Client: Which surface of the target does this nanobody cover? The target is a DZANK-type domain-containing protein from a Chloroflexota bacterium, possibly just one domain of it.

Target sequence: MQTCTICNALSPDTATHCVNCQSDLREYSSTSVALKRFRSNPRVKYVRITVAHNCCPACREREGAYSKDDAPRLPVEGCSSQHGCRCFYQPFLEDLYP

Starting nanobody: QVQLVESGGGLVQAGDSLRLSCAASGRTSRYYYMGWFRQALGKEREFVAVIYMGSGSTYYTDSVKGRFTISRDNAKNTVYLQMNSLKPEDTAVYYCARAKLFIRGGYELEFKYDYWGQGTQVTVSS

Consultant: It covers a patch of strands that includes Tyr46, Ala65, Tyr66 and Phe92, bordered by the acidic Glu61, Glu63 and Asp70 and by the target's tail, Leu96 to Pro98. The binder's CDR1 sits by Glu61 and its CDR2 by Asp70, while CDR3 spans the strands and tail. Numbering is sequential along each chain and follows no antibody scheme. All structures and effects on binding here are computed predictions, not laboratory measurements.

Client: With the starting nanobody as the reference, what do the binder changes Y52W, S55Y and Y59A do?

Consultant: They are predicted to weaken binding. In the reference's CDR2, Tyr52 rests against the target's Tyr66 and Asp70, Ser55 hydrogen-bonds to Asp70, and Tyr59 grazes Tyr46 and Pro98. The new design cannot be placed reliably, so its contacts are unknown. Larger rings may crowd Asp70, but no single change can be blamed.

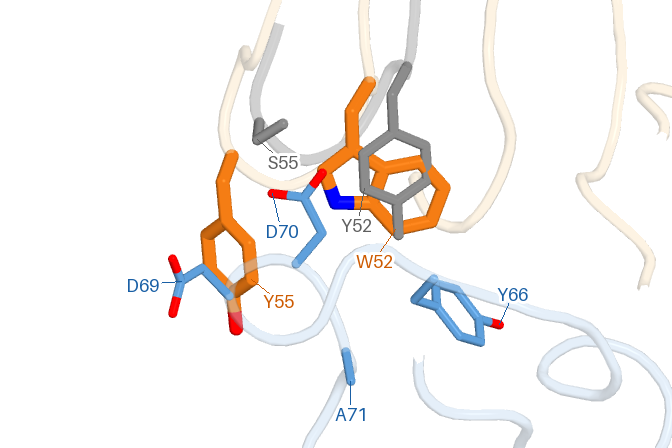
Y52W and S55Y near the target's Tyr66 and Asp70, with old side chains gray, new ones orange and target residues blue. Throughout, dashed lines are the polar contacts of just the one model drawn; the text follows the consensus of the predictions, so the two can differ.

Client: What about Y31A, F102E and F111L?

Consultant: That set is predicted to be harmful. The binder's Tyr31, in CDR1, lies against the target's Glu61, Arg62 and Pro72. In CDR3, Phe102 covers the target's Glu63 and Gly64, and Phe111 meets Pro98. No dependable arrangement emerges without these rings. Lost packing could be responsible, as could a negative charge beside Glu63.

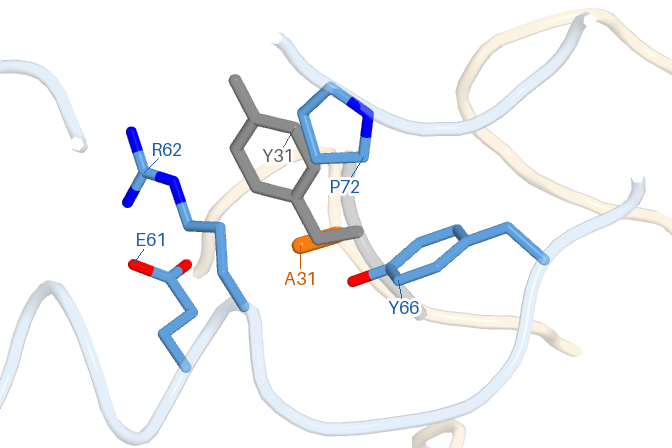
Y31A, overlaid on the reference pose, with the target's Glu61, Arg62 and Pro72.

Client: And L109I by itself?

Consultant: It is predicted to weaken binding. Leu109 in CDR3 nestles against the target's Tyr46 and Leu96, and with isoleucine the binder's position becomes uncertain. The two are equally large, so shape probably matters: isoleucine branches closer to the backbone.

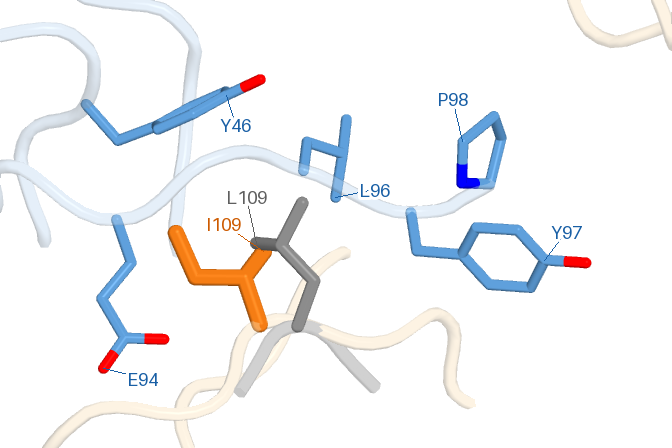
L109I beside the target's Tyr46 and Leu96.

Client: How does F111Y fare?

Consultant: The added hydroxyl is predicted to be harmful. The binder's Phe111 leans on the target's Pro98, a common pairing of aromatic ring and proline. A hydroxyl could be costly to bury there, though the design yields no trustworthy structure to check that against.

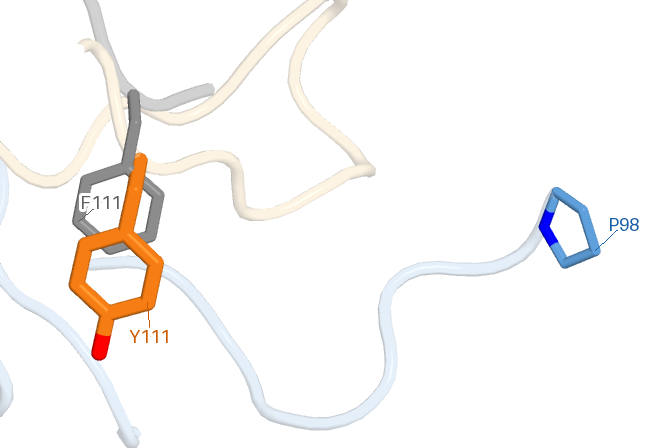
F111Y next to the target's Pro98.

Client: Suppose S57N, I103L and Y107T go in together?

Consultant: Binding is predicted to weaken. In the reference, Ser57 of CDR2 hydrogen-bonds to the target's Asp70. In CDR3, Ile103 contacts the target's Ala65, Phe92 and Leu96, while Tyr107 only brushes Glu94 and Leu96. The altered complex is too uncertain to show which change matters.

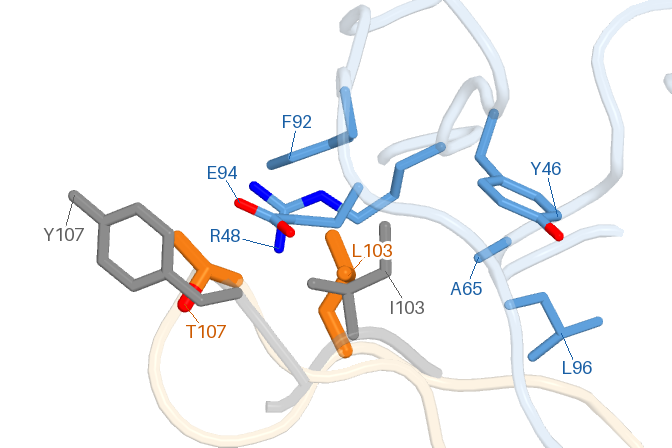
I103L and Y107T with the target's Ala65, Phe92, Glu94 and Leu96.

Client: What does Y31M do alone?

Consultant: It is predicted to be harmful. The binder gives up the ring that lies against the target's Glu61, Arg62 and Pro72, and no clear binding mode remains. A flexible methionine seems a poor substitute for a broad, flat surface there.

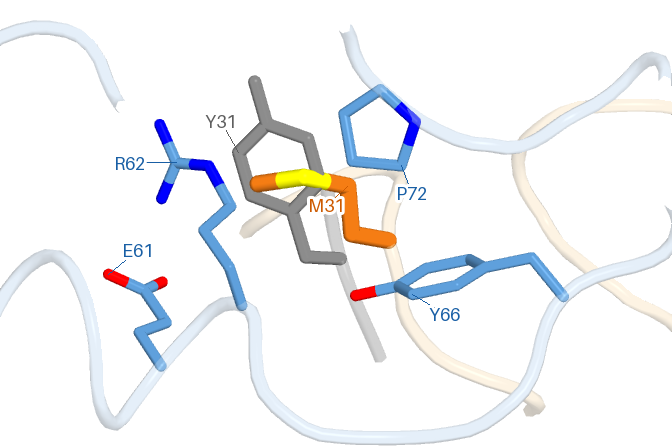
Y31M among the target's Glu61, Arg62, Tyr66 and Pro72.

Client: And F102L?

Consultant: This too is predicted to weaken binding. The binder's Phe102 lies over the target's Glu63 and Gly64, where glycine leaves the backbone accessible. A shorter, branched leucine may cover that stretch less well, although its own contacts cannot be established.

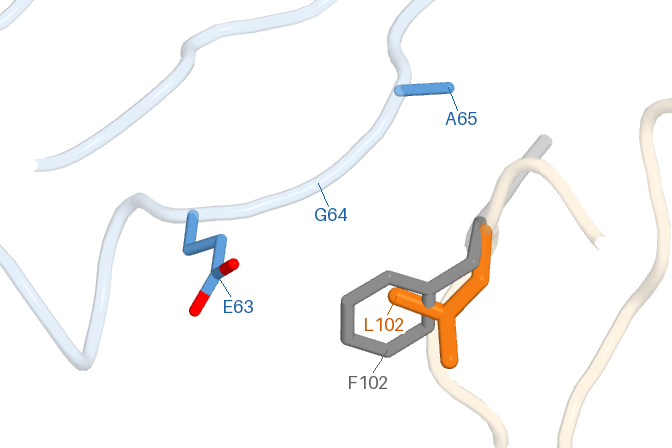
F102L by the target's Glu63, Gly64 and Ala65.

Client: What comes of Y31N, Y52H and S55H?

Consultant: Together they are predicted to be harmful, so the starting nanobody remains the reference. They replace the binder's tyrosines at the target's Arg62 and Tyr66, plus a serine bonded to Asp70, and leave the docking unresolved. Smaller polar replacements for the tyrosines plausibly pack less well, but the effects cannot be separated.

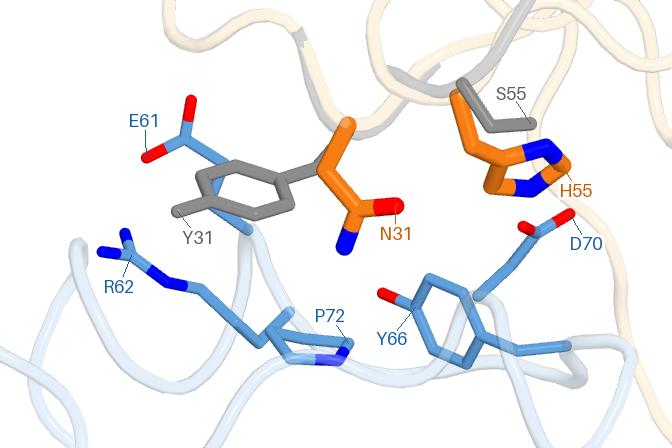
S55H and Y31N, overlaid on the reference pose, with the target's Arg62, Tyr66 and Asp70.

Client: What about Y52F, F102M and I103L?

Consultant: This combination is predicted to strengthen binding, and it becomes the reference. The binder's Phe52 still meets the target's Tyr66 and Asp70, so that packing needs no hydroxyl. Met102 keeps the target's Glu63 but loses Gly64. Leu103 stays on the target's Phe92 and trades Ala65 and Leu96 for Arg48. The binder's unchanged Leu109 also leaves Leu96, picking up Ala65 and Phe92. CDR3 may fit the strands better this way, though the credit belongs to the set as a whole.

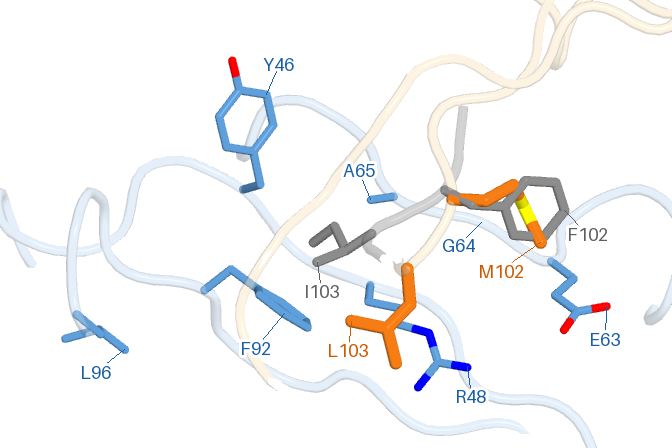
I103L and F102M with the target's Arg48, Glu63, Gly64 and Phe92.

Client: From that reference, what do S29H, S55R and L103E give?

Consultant: They are predicted to weaken binding. In CDR1, His29 touches the target's Glu61 but lacks serine's hydrogen bond. Arg55 swaps serine's bond to the target's Asp70 for a salt bridge and also bonds to the backbone of Asp69. Glu103 keeps the target's Phe92 and forms a salt bridge with Arg48. Meanwhile the binder's Tyr31 loses its Glu61 contact and a hydrogen bond to Arg62. The new charge pairs apparently fail to repay those losses and the cost of shedding water.

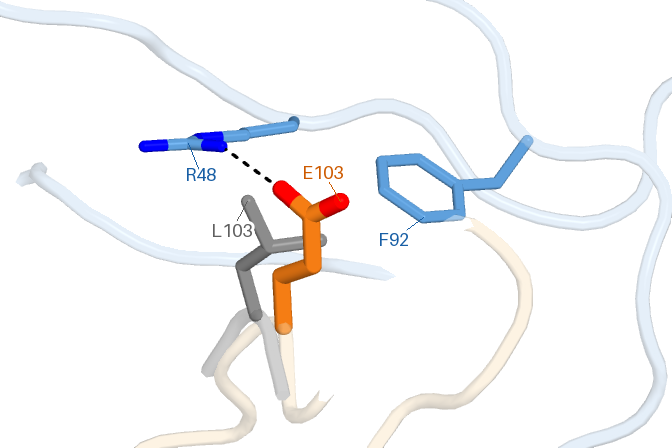
L103E beside the target's Arg48 and Phe92.

Client: How about S57Q, L103F and Y107A?

Consultant: These are predicted to be harmful. The binder's Gln57 merely skims the target's Ser67 and Asp70, without serine's hydrogen bond. Phe103 meets the same target residues as leucine, Arg48 and Phe92, and Ala107 drops a faint contact with Phe92. The binder's Tyr31 also loses its bond to Arg62, and Leu109 leaves Ala65. The bigger ring seems not to offset these losses.

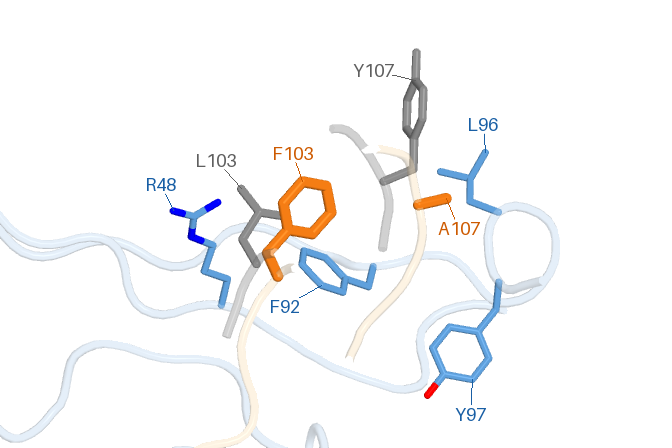
L103F and Y107A near the target's Arg48, Phe92 and Leu96.

Client: And Y31K with L103E?

Consultant: That pair is predicted to weaken binding greatly. It removes the binder's Tyr31, with its packing and its bond to the target's Arg62, and replaces the leucine lying on the target's Arg48 and Phe92. No credible complex results. Lysine near Glu61 and glutamate near Arg48 look complementary, but charge probably cannot replace the packing.

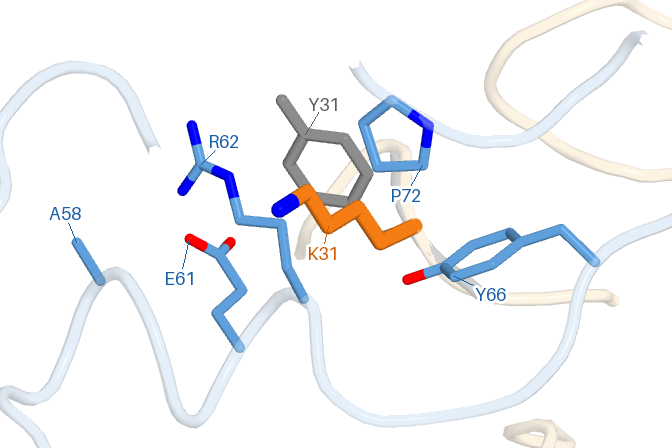
Y31K, overlaid on the reference pose, with the target's Glu61, Arg62 and Pro72.

Client: What does Y31W do?

Consultant: It is predicted to be harmless but no real gain, so the reference keeps tyrosine. Tryptophan covers the same target residues, Glu61, Arg62 and Pro72, without the hydrogen bond to Arg62. Taken with Y31M, this suggests that an aromatic face matters more than that particular bond.

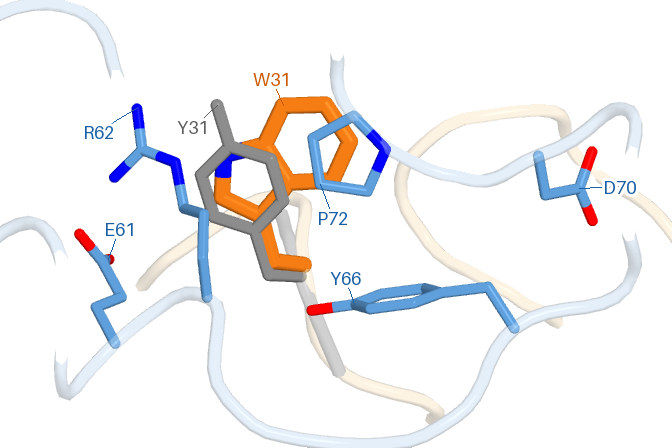
Y31W with the target's Glu61, Arg62 and Pro72.

Client: What happens with F52N, M102I and L109I?

Consultant: They are predicted to be very harmful. In the reference, Phe52 meets the target's Tyr66 and Asp70, Met102 meets Glu63, and Leu109 meets Tyr46, Ala65 and Phe92. The new design has no settled placement. L109I is suspect from its result alone, but losing the ring at 52 or adding a branch at 102 may contribute.

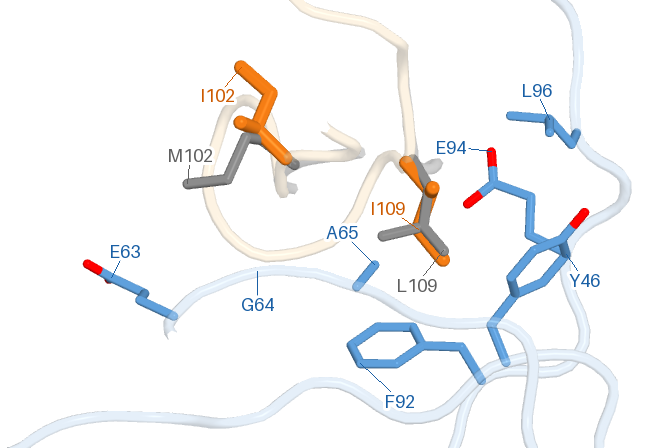
L109I and M102I near the target's Tyr46, Glu63, Ala65 and Phe92.

Client: And F52Y, M102F and L109P?

Consultant: Binding is predicted to weaken sharply. Two changes restore the starting residues facing the target's Tyr66 and Glu63, while proline replaces the leucine on Tyr46, Ala65 and Phe92. Proline offers less reach and constrains the backbone, making it the likeliest cause. It is not isolated, however, and the modelled complex is unreliable.

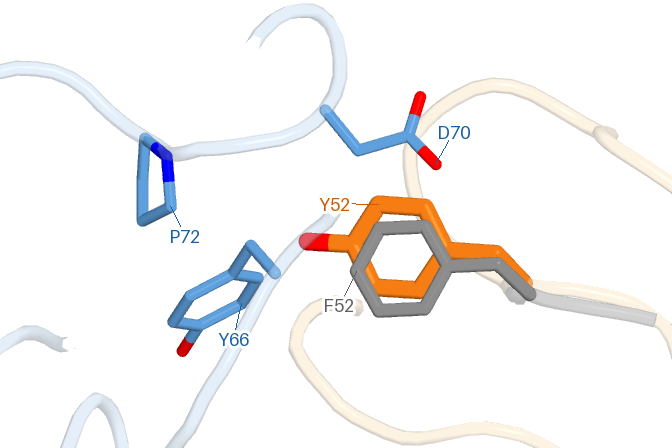
F52Y beside the target's Tyr66, Asp70 and Pro72.

Client: What about L101V?

Consultant: It is predicted to be helpful and is carried into the reference. Like leucine, Val101 in CDR3 makes a backbone-to-backbone hydrogen bond with the target's Ala65, while its packing shifts from Tyr46 and Ala65 to Ala65 and Leu96. More of the target's tail is engaged too: the binder's Val50 gains Pro98, Leu109 regains Leu96, and Phe111 gains Tyr97. A smaller residue that favors strand geometry may preserve the pairing while letting its neighbors settle closer.

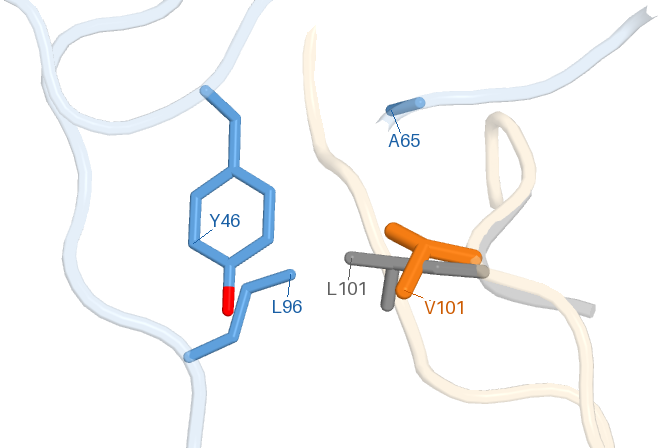
L101V with the target's Tyr46, Ala65 and Leu96.

Client: How do G54R and F111W fare?

Consultant: They are predicted to strengthen binding, and both join the reference. In CDR2, Arg54 lightly touches the target's Asp70 and Pro72, where glycine has no steady contact. Trp111 keeps the target's Leu96 and Pro98 but not Tyr97. The binder's Tyr31, Val101 and Tyr113 lose contacts with Tyr66, Leu96 and Pro98, respectively, so the contacts do not readily explain the gain. A broader ring on the tail or a positive charge near Asp70 could help, but neither change is tested alone.

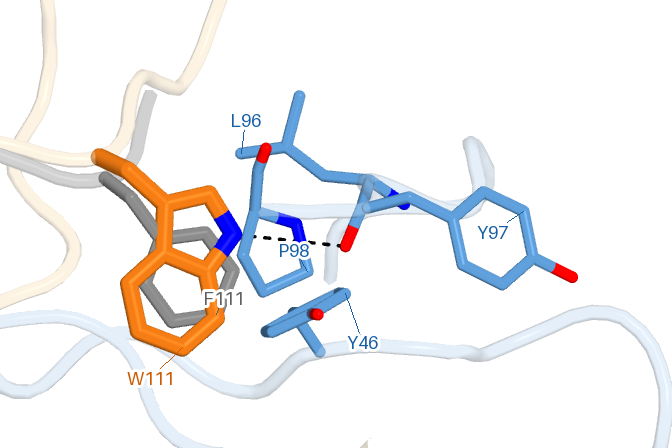
F111W by the target's Leu96, Tyr97 and Pro98.

Client: Which design is best overall?

Consultant: The one carrying Y52F, G54R, L101V, F102M, I103L and F111W. It is predicted to bind far better than the starting nanobody, and its interface is modelled with confidence.

Final sequence: QVQLVESGGGLVQAGDSLRLSCAASGRTSRYYYMGWFRQALGKEREFVAVIFMRSGSTYYTDSVKGRFTISRDNAKNTVYLQMNSLKPEDTAVYYCARAKVMLRGGYELEWKYDYWGQGTQVTVSS

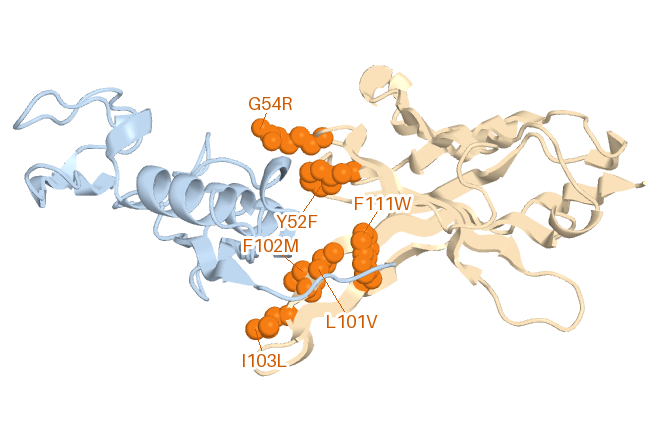
The whole final complex, with the target pale blue, the binder pale orange and side chains that differ from the start as orange spheres.

Client: So what does this target want from a binder?

Consultant: The predictions favor a closely fitted, nonpolar CDR3 surface over the target's strands and tail. Valine at binder position 101 pairs with the backbone of Ala65, leucine at 103 lies on Arg48 and Phe92, and leucine at 109 spans Tyr46, Ala65, Phe92 and Leu96. Methionine at 102 covers Glu63, and tryptophan at 111 joins the binder's Phe47 and Val50 around Pro98. The choices at 102, 103 and 111 are supported only in combination with other changes.

Along the acidic border, they favor aromatic packing and hydrogen bonds: tyrosine or tryptophan at binder position 31, a phenyl ring at 52, and serines at 29, 55 and 57 bonding to the target's Glu61 and Asp70. The binder's Lys100, never varied, holds the backbone of Glu61 and Glu63.

They argue against removing the ring at 31 or replacing Leu109, and against F102L and F111Y, at least in the starting nanobody. They also give no support to gaining salt bridges at the expense of existing packing and hydrogen bonds.